Side-chain swaps in an antibody Fv against ClpS

The target is ClpS from Corynebacterium diphtheriae, an adapter protein that delivers substrates to the ATP-dependent Clp protease.

Target sequence: MYGATNDVNALGVVLSSSMATPSLDEEMAVEVASSENLPWMCIVWDDPVNLMSYVTYVFQTILGYSKKRATELMMQVHTEGKAVVSSGERDKVEADVKKLHTAGLWATMQQGG

Starting Fv: VH: QVQLQESGPGLVKPSETLSLTCTVSGFSSSTDFKHWVRQAPGKGLEWLGVIHPLEVTFYNTPFTSRLTISVDTSKNQFSLKLSSVTAADTAVYYCARYKTFEEPHWGQGTLVTVSS VL: EIVLTQSPDFQSVTPKEKVTITCRASQSIYKKLHWYQQKPDQSPKLLIKHASTLVSGIPSRFSGSGSGTDFTLTINSLEAEDAATYYCQQMLDPPVTFGQGTKLEIK

This is the structural model for those sequences.
């Protein structure tokens, strides 16, 4: 599991108290305040024991996606090793991770950047 | 350490229902994937089906009308029912459990003979 | 249904020799292929997961390779205890399928 976050905070590239990997360039001064409010991301990782049809089903039923979108995300997990399957405020993303864990999927969360 | 053991009658009459239970001992989780696989004498391995968390099932095509896989989490058990059996259903039946980050666990298998 | 075809069906091998078993899938299964060993009267034992990852506790003489449709299990220096039937298995999508098996015997 690679749920660790890292990286800079505050004044762009050189300041960090977080393990998240934020985007730094365009938002130096105002962005210091907004980096604290960056959305969280729910990440599902590829897993050799999960069948593709099951992962698609979980994305539809747990996360509410259409079959087309759930299939796209499932294929991204399969072909790219991971996919961001939801994002938003911390509490929402934390709930999504927990639901995915009850379904047996490998899911983590990290703050955006 | 997780261990699996199949149990049930070793002899079943044609047209009746074959019923097996897999008992999981050691720490078990409702988030694992529970499979049934069989092997006719002298033949290869044949997947029957799986029950996922939230009781989501997939069955191999030839068995969709005859097979039910179910789980009883309070007893750490999952079950196989195969209806309308014939001699072609004679096999060693294995239960198997898969989980992320763990190697699969297989039962030792139980022979079920379908005969008059 | 994804059909897995193994080759050869049977092989008689001298100890210490290299053994190669192939598995061909009827469509791409990426790396969702696993190799099992089964000795008489025993349940299958996983050797290689995800095409090439050696399972903990399995001797390093076993290795796996391939992706897509063509996969290989290799035993680099056969030991007598390796006499068994070997199966490939795909875990991409239901129905889960196995190859027909390759039986290895020791000369």
């Amino acid at each position: 599991m690679y749920g660790a976050t890292n990286d800079v905070n505050a004044l762009g590239v050189v300041l960090s108290s977080s393990m998240a990997t934020p985007s730094l360039d365009e938002e130096m001064a105002v962005e210091v305040a907004s980096s604290e409010n960056l959305p969280w991301m729910c990440i599902v990782w590829d897993d050799p024991v999960n069948l593709m049809s099951y992962v698609t089903y979980v994305f539809q039923t747990i996360l509410g996606y259409s079959k087309k979108r759930a299939t796209e995300l499932m294929m991204q997990v399969h072909t790219e090793g991971k996919a961001v399957v939801s994002s938003g405020e911390r509490d929402k993303v934390e709930a999504d991770v927990k639901k995915l864990h009850t379904a047996g999927l490998w899911a983590t969360m990290q703050q955006g950047g | 350490q997780v261990q699996l053991q199949e149990s049930g009658p070793g002899l079943v009459k044609p047209s009746e229902t074959l019923s097996l239970t897999c008992t999981v001992s050691g720490f078990s989780s409702s988030t694992d994937f529970k499979h049934w696989v069989r092997q006719a004498p002298g033949k290869g391995l044949e997947w029957l089906g799986v029950i996922h968390p939230l009781e989501v099932t997939f069955y191999n095509t030839p068995f969709t009308s005859r097979l039910t896989i179910s789980v009883d989490t309070s007893k750490n058990q999952f079950s196989l029912k195969l209806s309308s059996v014939t001699a072609a259903d004679t096999a060693v039946y294995y239960c198997a459990r898969y989980k992320t980050f763990e190697e699969p666990h297989w039962g030792q298998g139980t022979l079920v003979t379908v005969s008059s | 249904e994804i059909v897995l075809t193994q080759s050869p069906d049977f092989q008689s091998v001298t100890p210490k020799e290299k053994v190669t078993i192939t598995c061909r899938a009827s469509q791409s299964i990426y790396k969702k292929l696993h190799w099992y060993q089964q000795k008489p009267d025993q349940s299958p034992k996983l050797l290689i997961k995800h095409a090439s990852t050696l399972v903990s506790g399995i001797p390093s003489r076993f290795s796996g390779s391939g992706s897509g449709t063509d996969f290989t299990l290799t035993i680099n220096s056969l030991e007598a205890e390796d006499a068994a039937t070997y199966y490939c298995q795909q875990m991409l999508d239901p129905p889960v399928t196995f190859g027909q098996g390759t039986k290895l015997e020791i000369k």

The site includes a target loop from D46 to L51, acidic at first and then largely hydrophobic, and the following helix, which carries M52, S53 and Y54. A helical patch around H78 and the stretch from T102 to W106 complete it. Binder residues are marked VH or VL, and numbering runs sequentially along each chain, with no antibody scheme.

Each design is compared with the current lead, initially the starting Fv. All structures and outcomes here are computed predictions, and none has been checked by experiment.

How does VH H52N change affinity for the target? It is predicted to raise it slightly. In CDR-H2, histidine and asparagine both rest against target Y54, but after the swap the neighbouring VH P53 also reaches that tyrosine, and VH L54 meets target A103. A smaller side chain may let the loop settle closer. This design becomes the current lead.

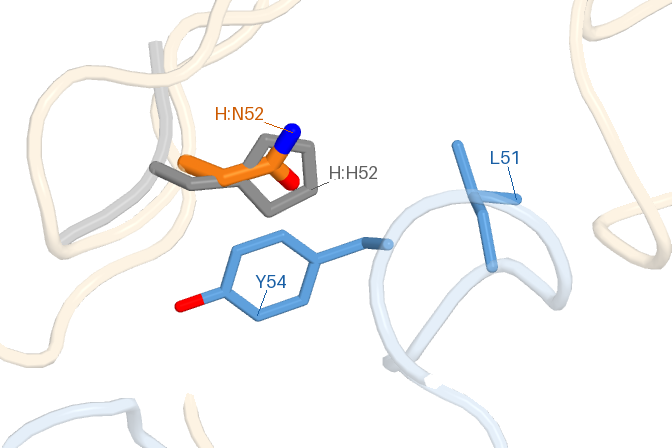
VH H52N beside target L51 and Y54, with the old side chain gray, the new one orange and target residues blue. Throughout, dashed lines are the polar contacts of just the one model drawn; the text goes by what most predictions agree on, which may be fewer bonds.

Is VH T100H worth pursuing? Not for binding, which is predicted to stay about the same. This CDR-H3 threonine touches target D47 and W106 and hydrogen-bonds to the G104 backbone. Histidine keeps that bond, adds others to target D47 and N50, and meets V49 and L105 while leaving W106. The cost of stripping water from these polar groups may cancel what the new bonds offer. Threonine stays.

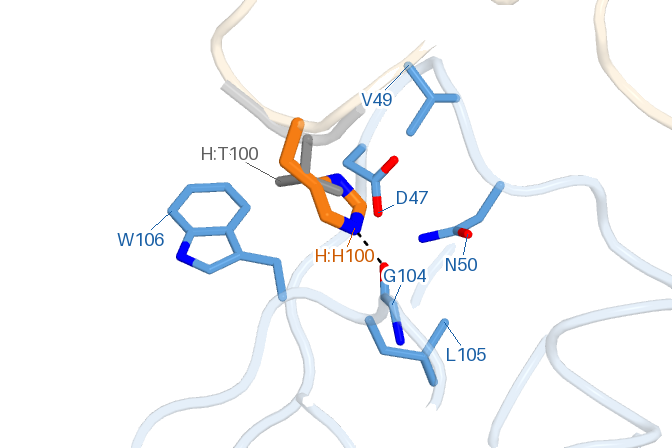
VH T100H among target D47, V49, N50, G104, L105 and W106.

Is the Fv a worse binder after VL Y30I than the current lead? No, it is expected to bind about as well. The CDR-L1 tyrosine lies against target T79, whereas isoleucine lies against H78. One modest contact seems to replace another, suggesting that the aromatic ring is dispensable. The lead is unchanged.

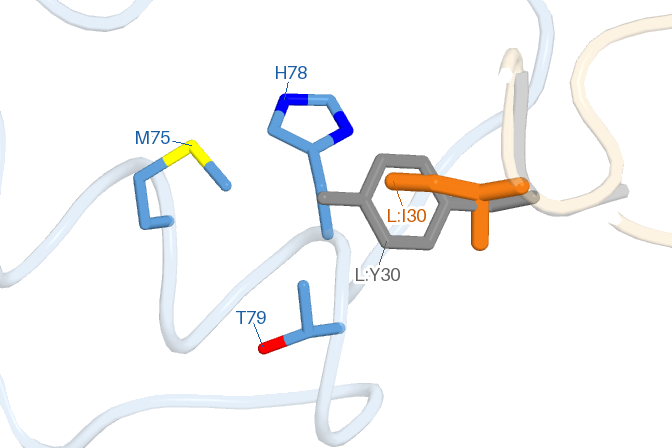
VL Y30I near target M75, H78 and T79.

Can I order VH P53W without worrying about losing binding? No, predicted binding drops sharply. The CDR-H2 proline nestles against target Y54 and A103, and its backbone hydrogen-bonds to Y54. Tryptophan bonds to the target T102 backbone and touches A103 and G104, but gives up Y54, while VH F33 loses target N50 and G104. The large ring probably disturbs the fit of the surrounding loops, and the swap is dropped.

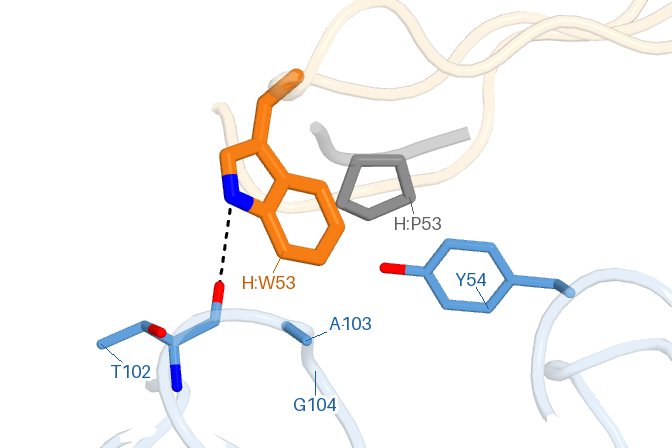
VH P53W with target Y54, T102, A103 and G104, the old binder laid onto the new pose.

What does VL K32N do to affinity? The prediction leaves it about unchanged. This CDR-L1 lysine forms a salt bridge with target D46, bonds to the D47 backbone and leans on H78, while asparagine makes no lasting contact. A salt bridge can be worth little overall when water solvates the separate charges well, which may be the case here. The lead keeps lysine.

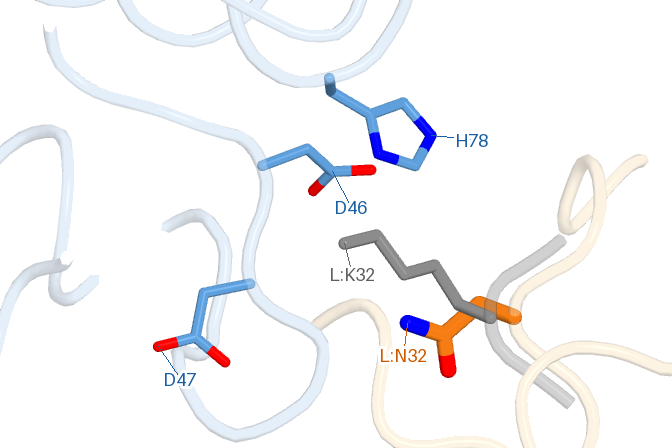
VL K32N facing target D46, D47 and H78.

Is the VH E55G design worth taking further? Not for binding, where the computed result is about level. Neither glutamate nor glycine holds on to the target from this CDR-H2 position, so removing the charge and loosening the backbone seem to matter little. Glutamate remains.

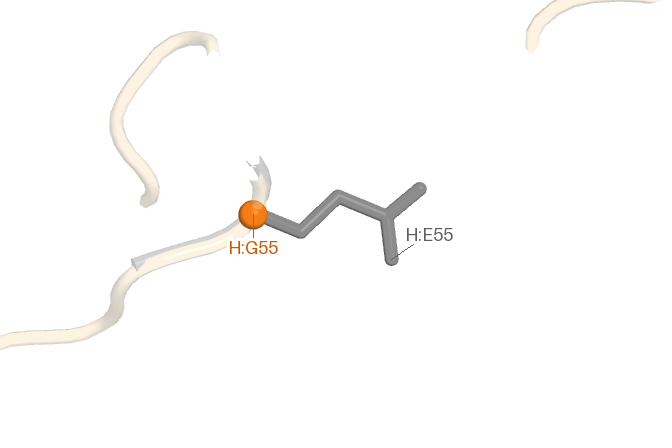
VH E55G, with no target residue close enough to be drawn.

Does VH P53T make a worse binder than the current lead? Yes, it is predicted to bind worse. Threonine keeps none of proline's contacts with target Y54 and A103, and the adjacent VH L54 loses target I62. VH T31 gains contacts along target T102 to G104, apparently too little to compensate. The branched side chain may fit this part of the loop poorly, and proline stays.

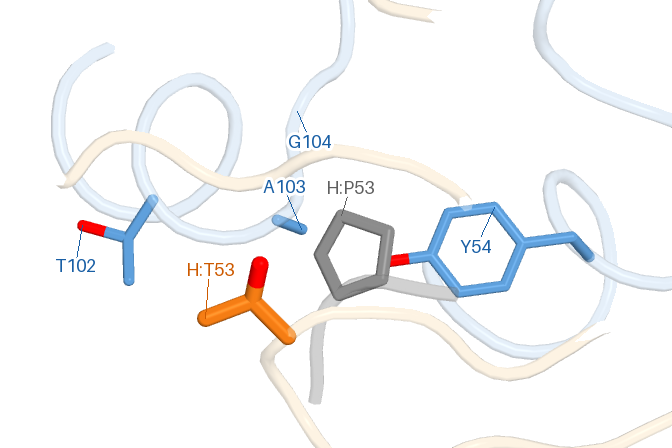
VH P53T near target Y54, T102, A103 and G104.

Can I order VH P53A and count on keeping binding? No, binding is expected to fall. Alanine preserves the backbone hydrogen bond to target Y54 and the contact with A103, but no longer sits snugly against the tyrosine. That bond alone seems insufficient, and proline's ring may contribute both contact surface and loop shape. The swap is set aside.

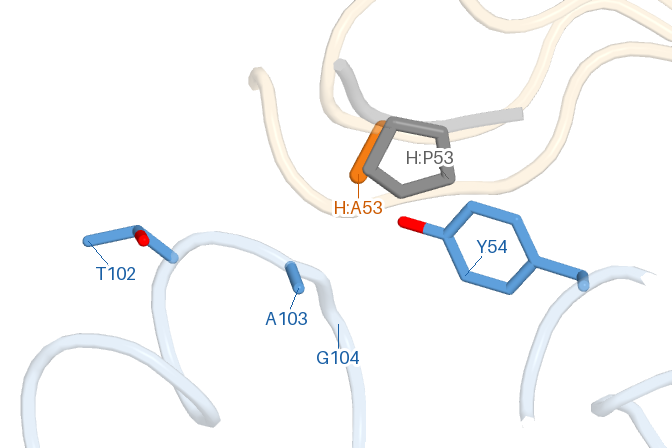
VH P53A alongside target Y54, T102, A103 and G104.

How does VH N52A affect affinity? Modelled affinity hardly moves. Alanine touches target Y54 just as asparagine does, which suggests that the amide is not essential and that a small side chain suffices beside this ring. The current lead retains asparagine.

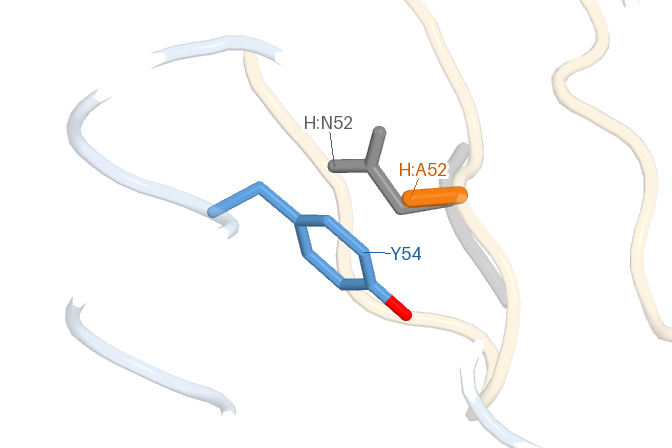
VH N52A next to target Y54.

Is VH K99F worth pursuing for binding? No, it is predicted to make little difference. The CDR-H3 lysine only grazes target V49, and phenylalanine does no more. A hydrophobic ring generally helps when it has a surface to bury itself against, and this position seems to offer little. The lead stands.

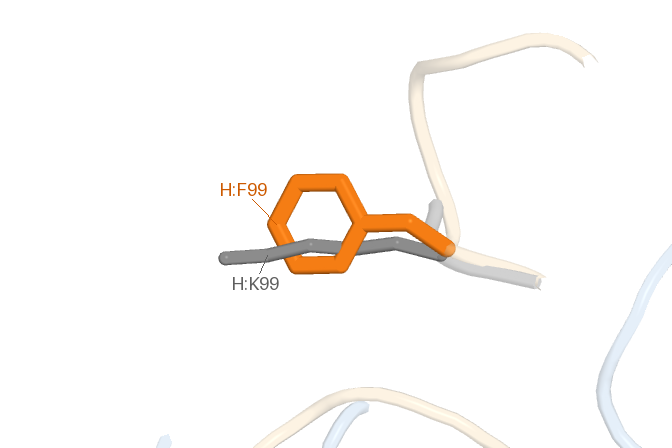
VH K99F, with no target residue near enough to be shown.

Is the Fv a poorer binder with VH F58T? Yes, its computed binding is weaker. The CDR-H2 phenylalanine covers target S53 and Y54, whereas threonine has no stable contact with the target. The likely reason is reach, since a short side chain cannot replace a broad ring lying against the helix. Phenylalanine is kept.

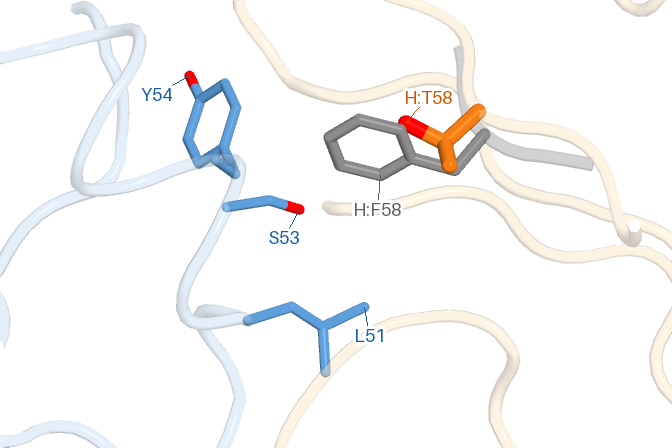
VH F58T with target L51, S53 and Y54.

Can I order VH N52L without putting binding at risk? No, binding is predicted to drop. Leucine still touches target Y54, but VH F33 loses target N50 and G104, and VH T100 loses its bond to the target G104 backbone. Since alanine is tolerated, lost polarity alone is an unlikely cause, and leucine's branched bulk may be nudging its neighbours. The swap is not carried forward.

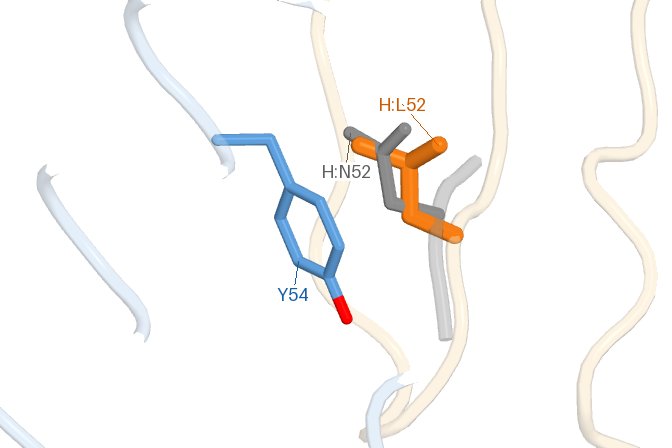
VH N52L beside target Y54.

How does VL L92Y change affinity? It is expected to leave it about where it is. Both residues touch target M52 from CDR-L3 and share a backbone-to-backbone hydrogen bond with it, an interaction that needs no particular side chain. Tyrosine also reaches target H78, with no evident benefit. Leucine stays.

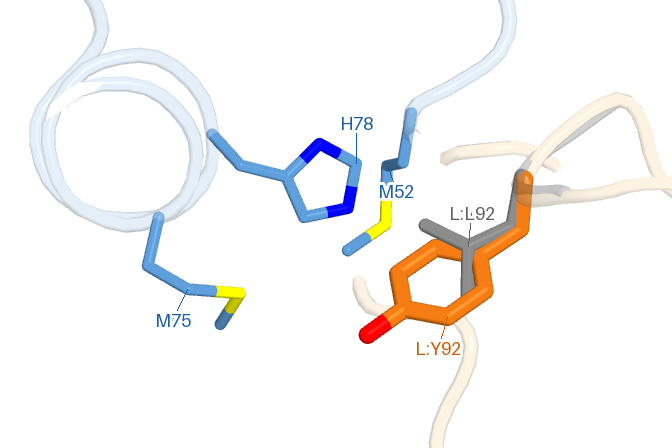
VL L92Y near target M52, M75 and H78.

Is VH F101L worth taking further? Yes, it is predicted to bind better. Leucine lies against target W106 from CDR-H3, as phenylalanine does. Elsewhere, VL H50 gains target D47 and P48 and VL M91 gains L51, while VH T100 lets go of target D47 and G104. Leucine may fit the tryptophan more comfortably, but similar VL gains appear in designs that do not improve, so the contacts do not fully explain the result. This becomes the current lead, carrying VH H52N and VH F101L.

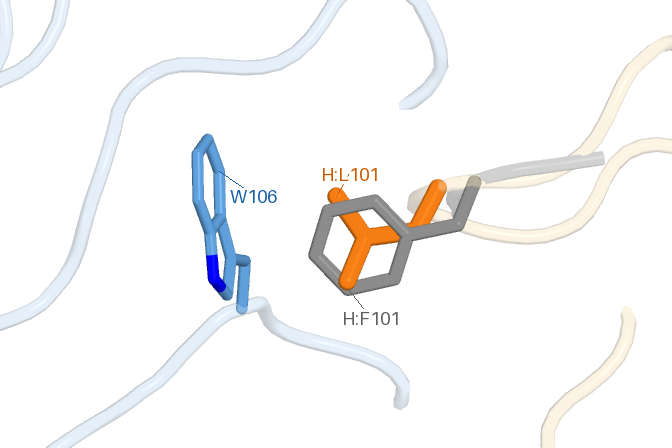
VH F101L against target W106.

Does VL K31R bind worse than the current lead? No, its modelled binding is much the same. Neither lysine nor arginine keeps a contact with the target at this CDR-L1 position, and the positive charge is conserved, so the target probably sees little difference. The lead does not change.

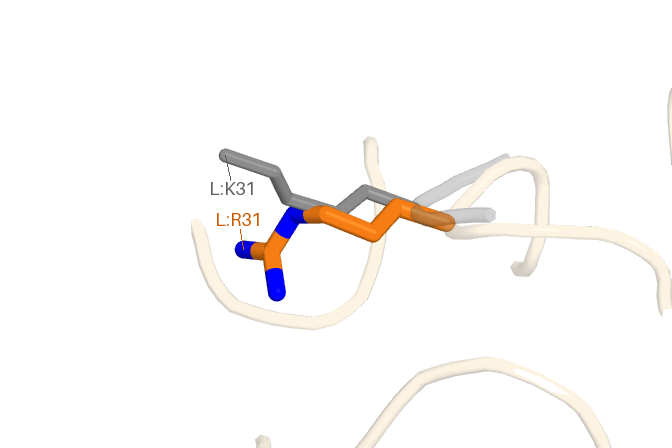
VL K31R, with no target residue close enough to appear.

Can I order VL K32Y without worrying about binding? No, a large loss is predicted. Tyrosine replaces the salt bridge to target D46 with a hydrogen bond and presses against D46, P48 and H78. Across the interface, VH F33 loses target V49 and G104, and VH P53 loses its backbone bond to target Y54. Because asparagine is tolerated here in an earlier lead, the ring's bulk shifting the Fv is a likelier cause than the missing charge. Lysine stays.

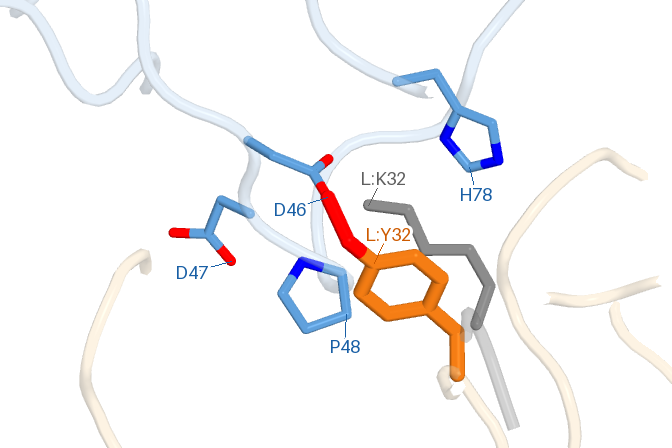
VL K32Y among target D46, D47, P48 and H78.

What does VH N52S do to affinity? Computed affinity rises slightly. Serine keeps asparagine's contact with target Y54. VH P53 leaves that tyrosine and gains target G104, and VH T100 picks up target D47 and L105. A small polar residue seems to suit this spot, perhaps by giving nearby loops room to adjust. The design becomes the current lead, with VH S52 and VH L101.

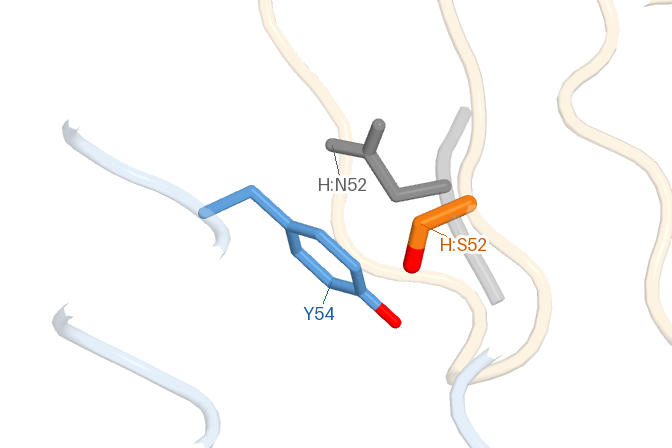
VH N52S alongside target Y54.

Is the VH K99A design worth pursuing? Not for binding, which is expected to stay level. Lysine only brushes target D47 and V49, and alanine still brushes V49. With phenylalanine also neutral, this side chain appears to contribute little to the interface. The lead keeps its lysine.

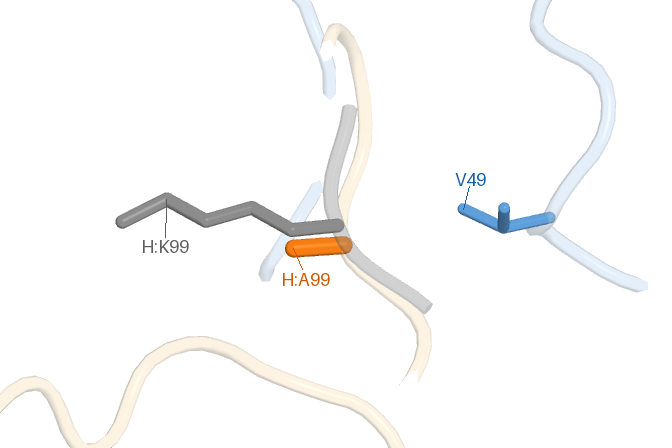
VH K99A near target V49.

Is the Fv a worse binder after VH P53S than the current lead? No, it is predicted to bind about the same. Proline now rests on target A103 and G104, and serine instead hydrogen-bonds to the backbone of target T102 and A103. Those bonds, made with little bulk, may offset the loss of the ring. However, the other swaps at this position start from a different lead, so the surroundings may also matter. Proline is retained.

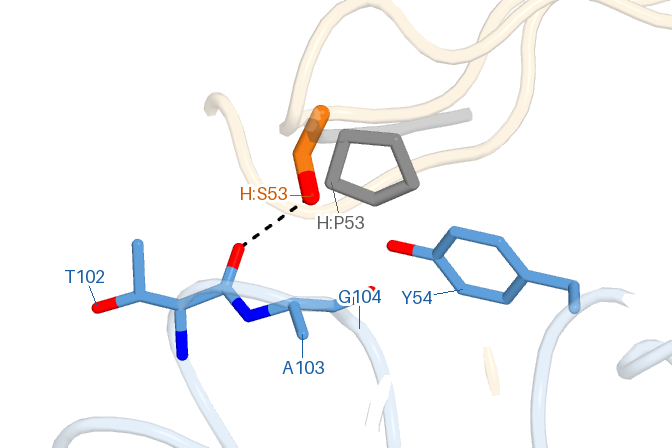
VH P53S with target Y54, T102, A103 and G104.

The best design overall differs from the start by VH H52S, reached through asparagine, and VH F101L. Its predicted binding is far better than that of the starting Fv, and its interface is modelled with confidence.

Final Fv: VH: QVQLQESGPGLVKPSETLSLTCTVSGFSSSTDFKHWVRQAPGKGLEWLGVISPLEVTFYNTPFTSRLTISVDTSKNQFSLKLSSVTAADTAVYYCARYKTLEEPHWGQGTLVTVSS VL: EIVLTQSPDFQSVTPKEKVTITCRASQSIYKKLHWYQQKPDQSPKLLIKHASTLVSGIPSRFSGSGSGTDFTLTINSLEAEDAATYYCQQMLDPPVTFGQGTKLEIK

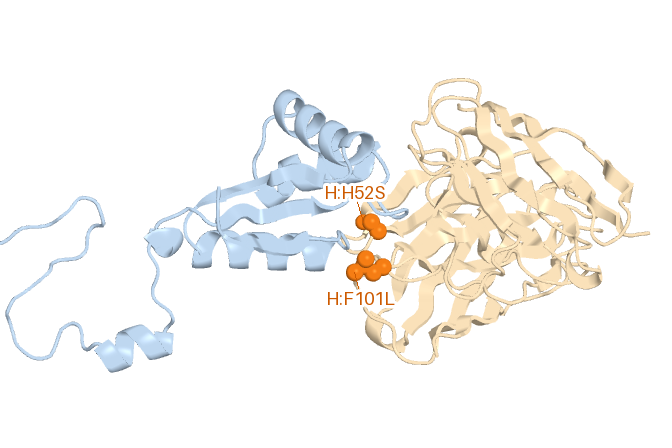
The whole final complex, with the target pale blue, the binder pale orange and the side chains that differ from the start as orange spheres.

So what does ClpS want from a binder? Around target Y54, the predictions favor a close-fitting CDR-H2, with a small, preferably polar residue at VH 52 and the ring of VH F58 over a short threonine. They favor proline at VH 53, beside target A103, although serine matches it in the final design. Against target W106, they prefer leucine to phenylalanine at VH 101.

Other contacts in the final model are never varied, so their individual worth is unknown. VH F33, VH L54 and VH V56 surround target Y54 with hydrophobic surface, VL M91 and VL P94 meet target L51, and VL D93 hydrogen-bonds to target S53. Next to these, VL 92 holds target M52 through its backbone with either leucine or tyrosine.

The predictions argue most strongly against tryptophan at VH 53 and tyrosine at VL 32, where a slender lysine or small asparagine fits. They also disfavor leucine at VH 52 and threonine or alanine at VH 53. The swaps tried at VH 55, VH 99, VH 100, VL 30 and VL 31 change little, even where they add hydrogen bonds. On this surface, predicted binding appears to depend more on side chains of a fitting size and shape than on extra contacts.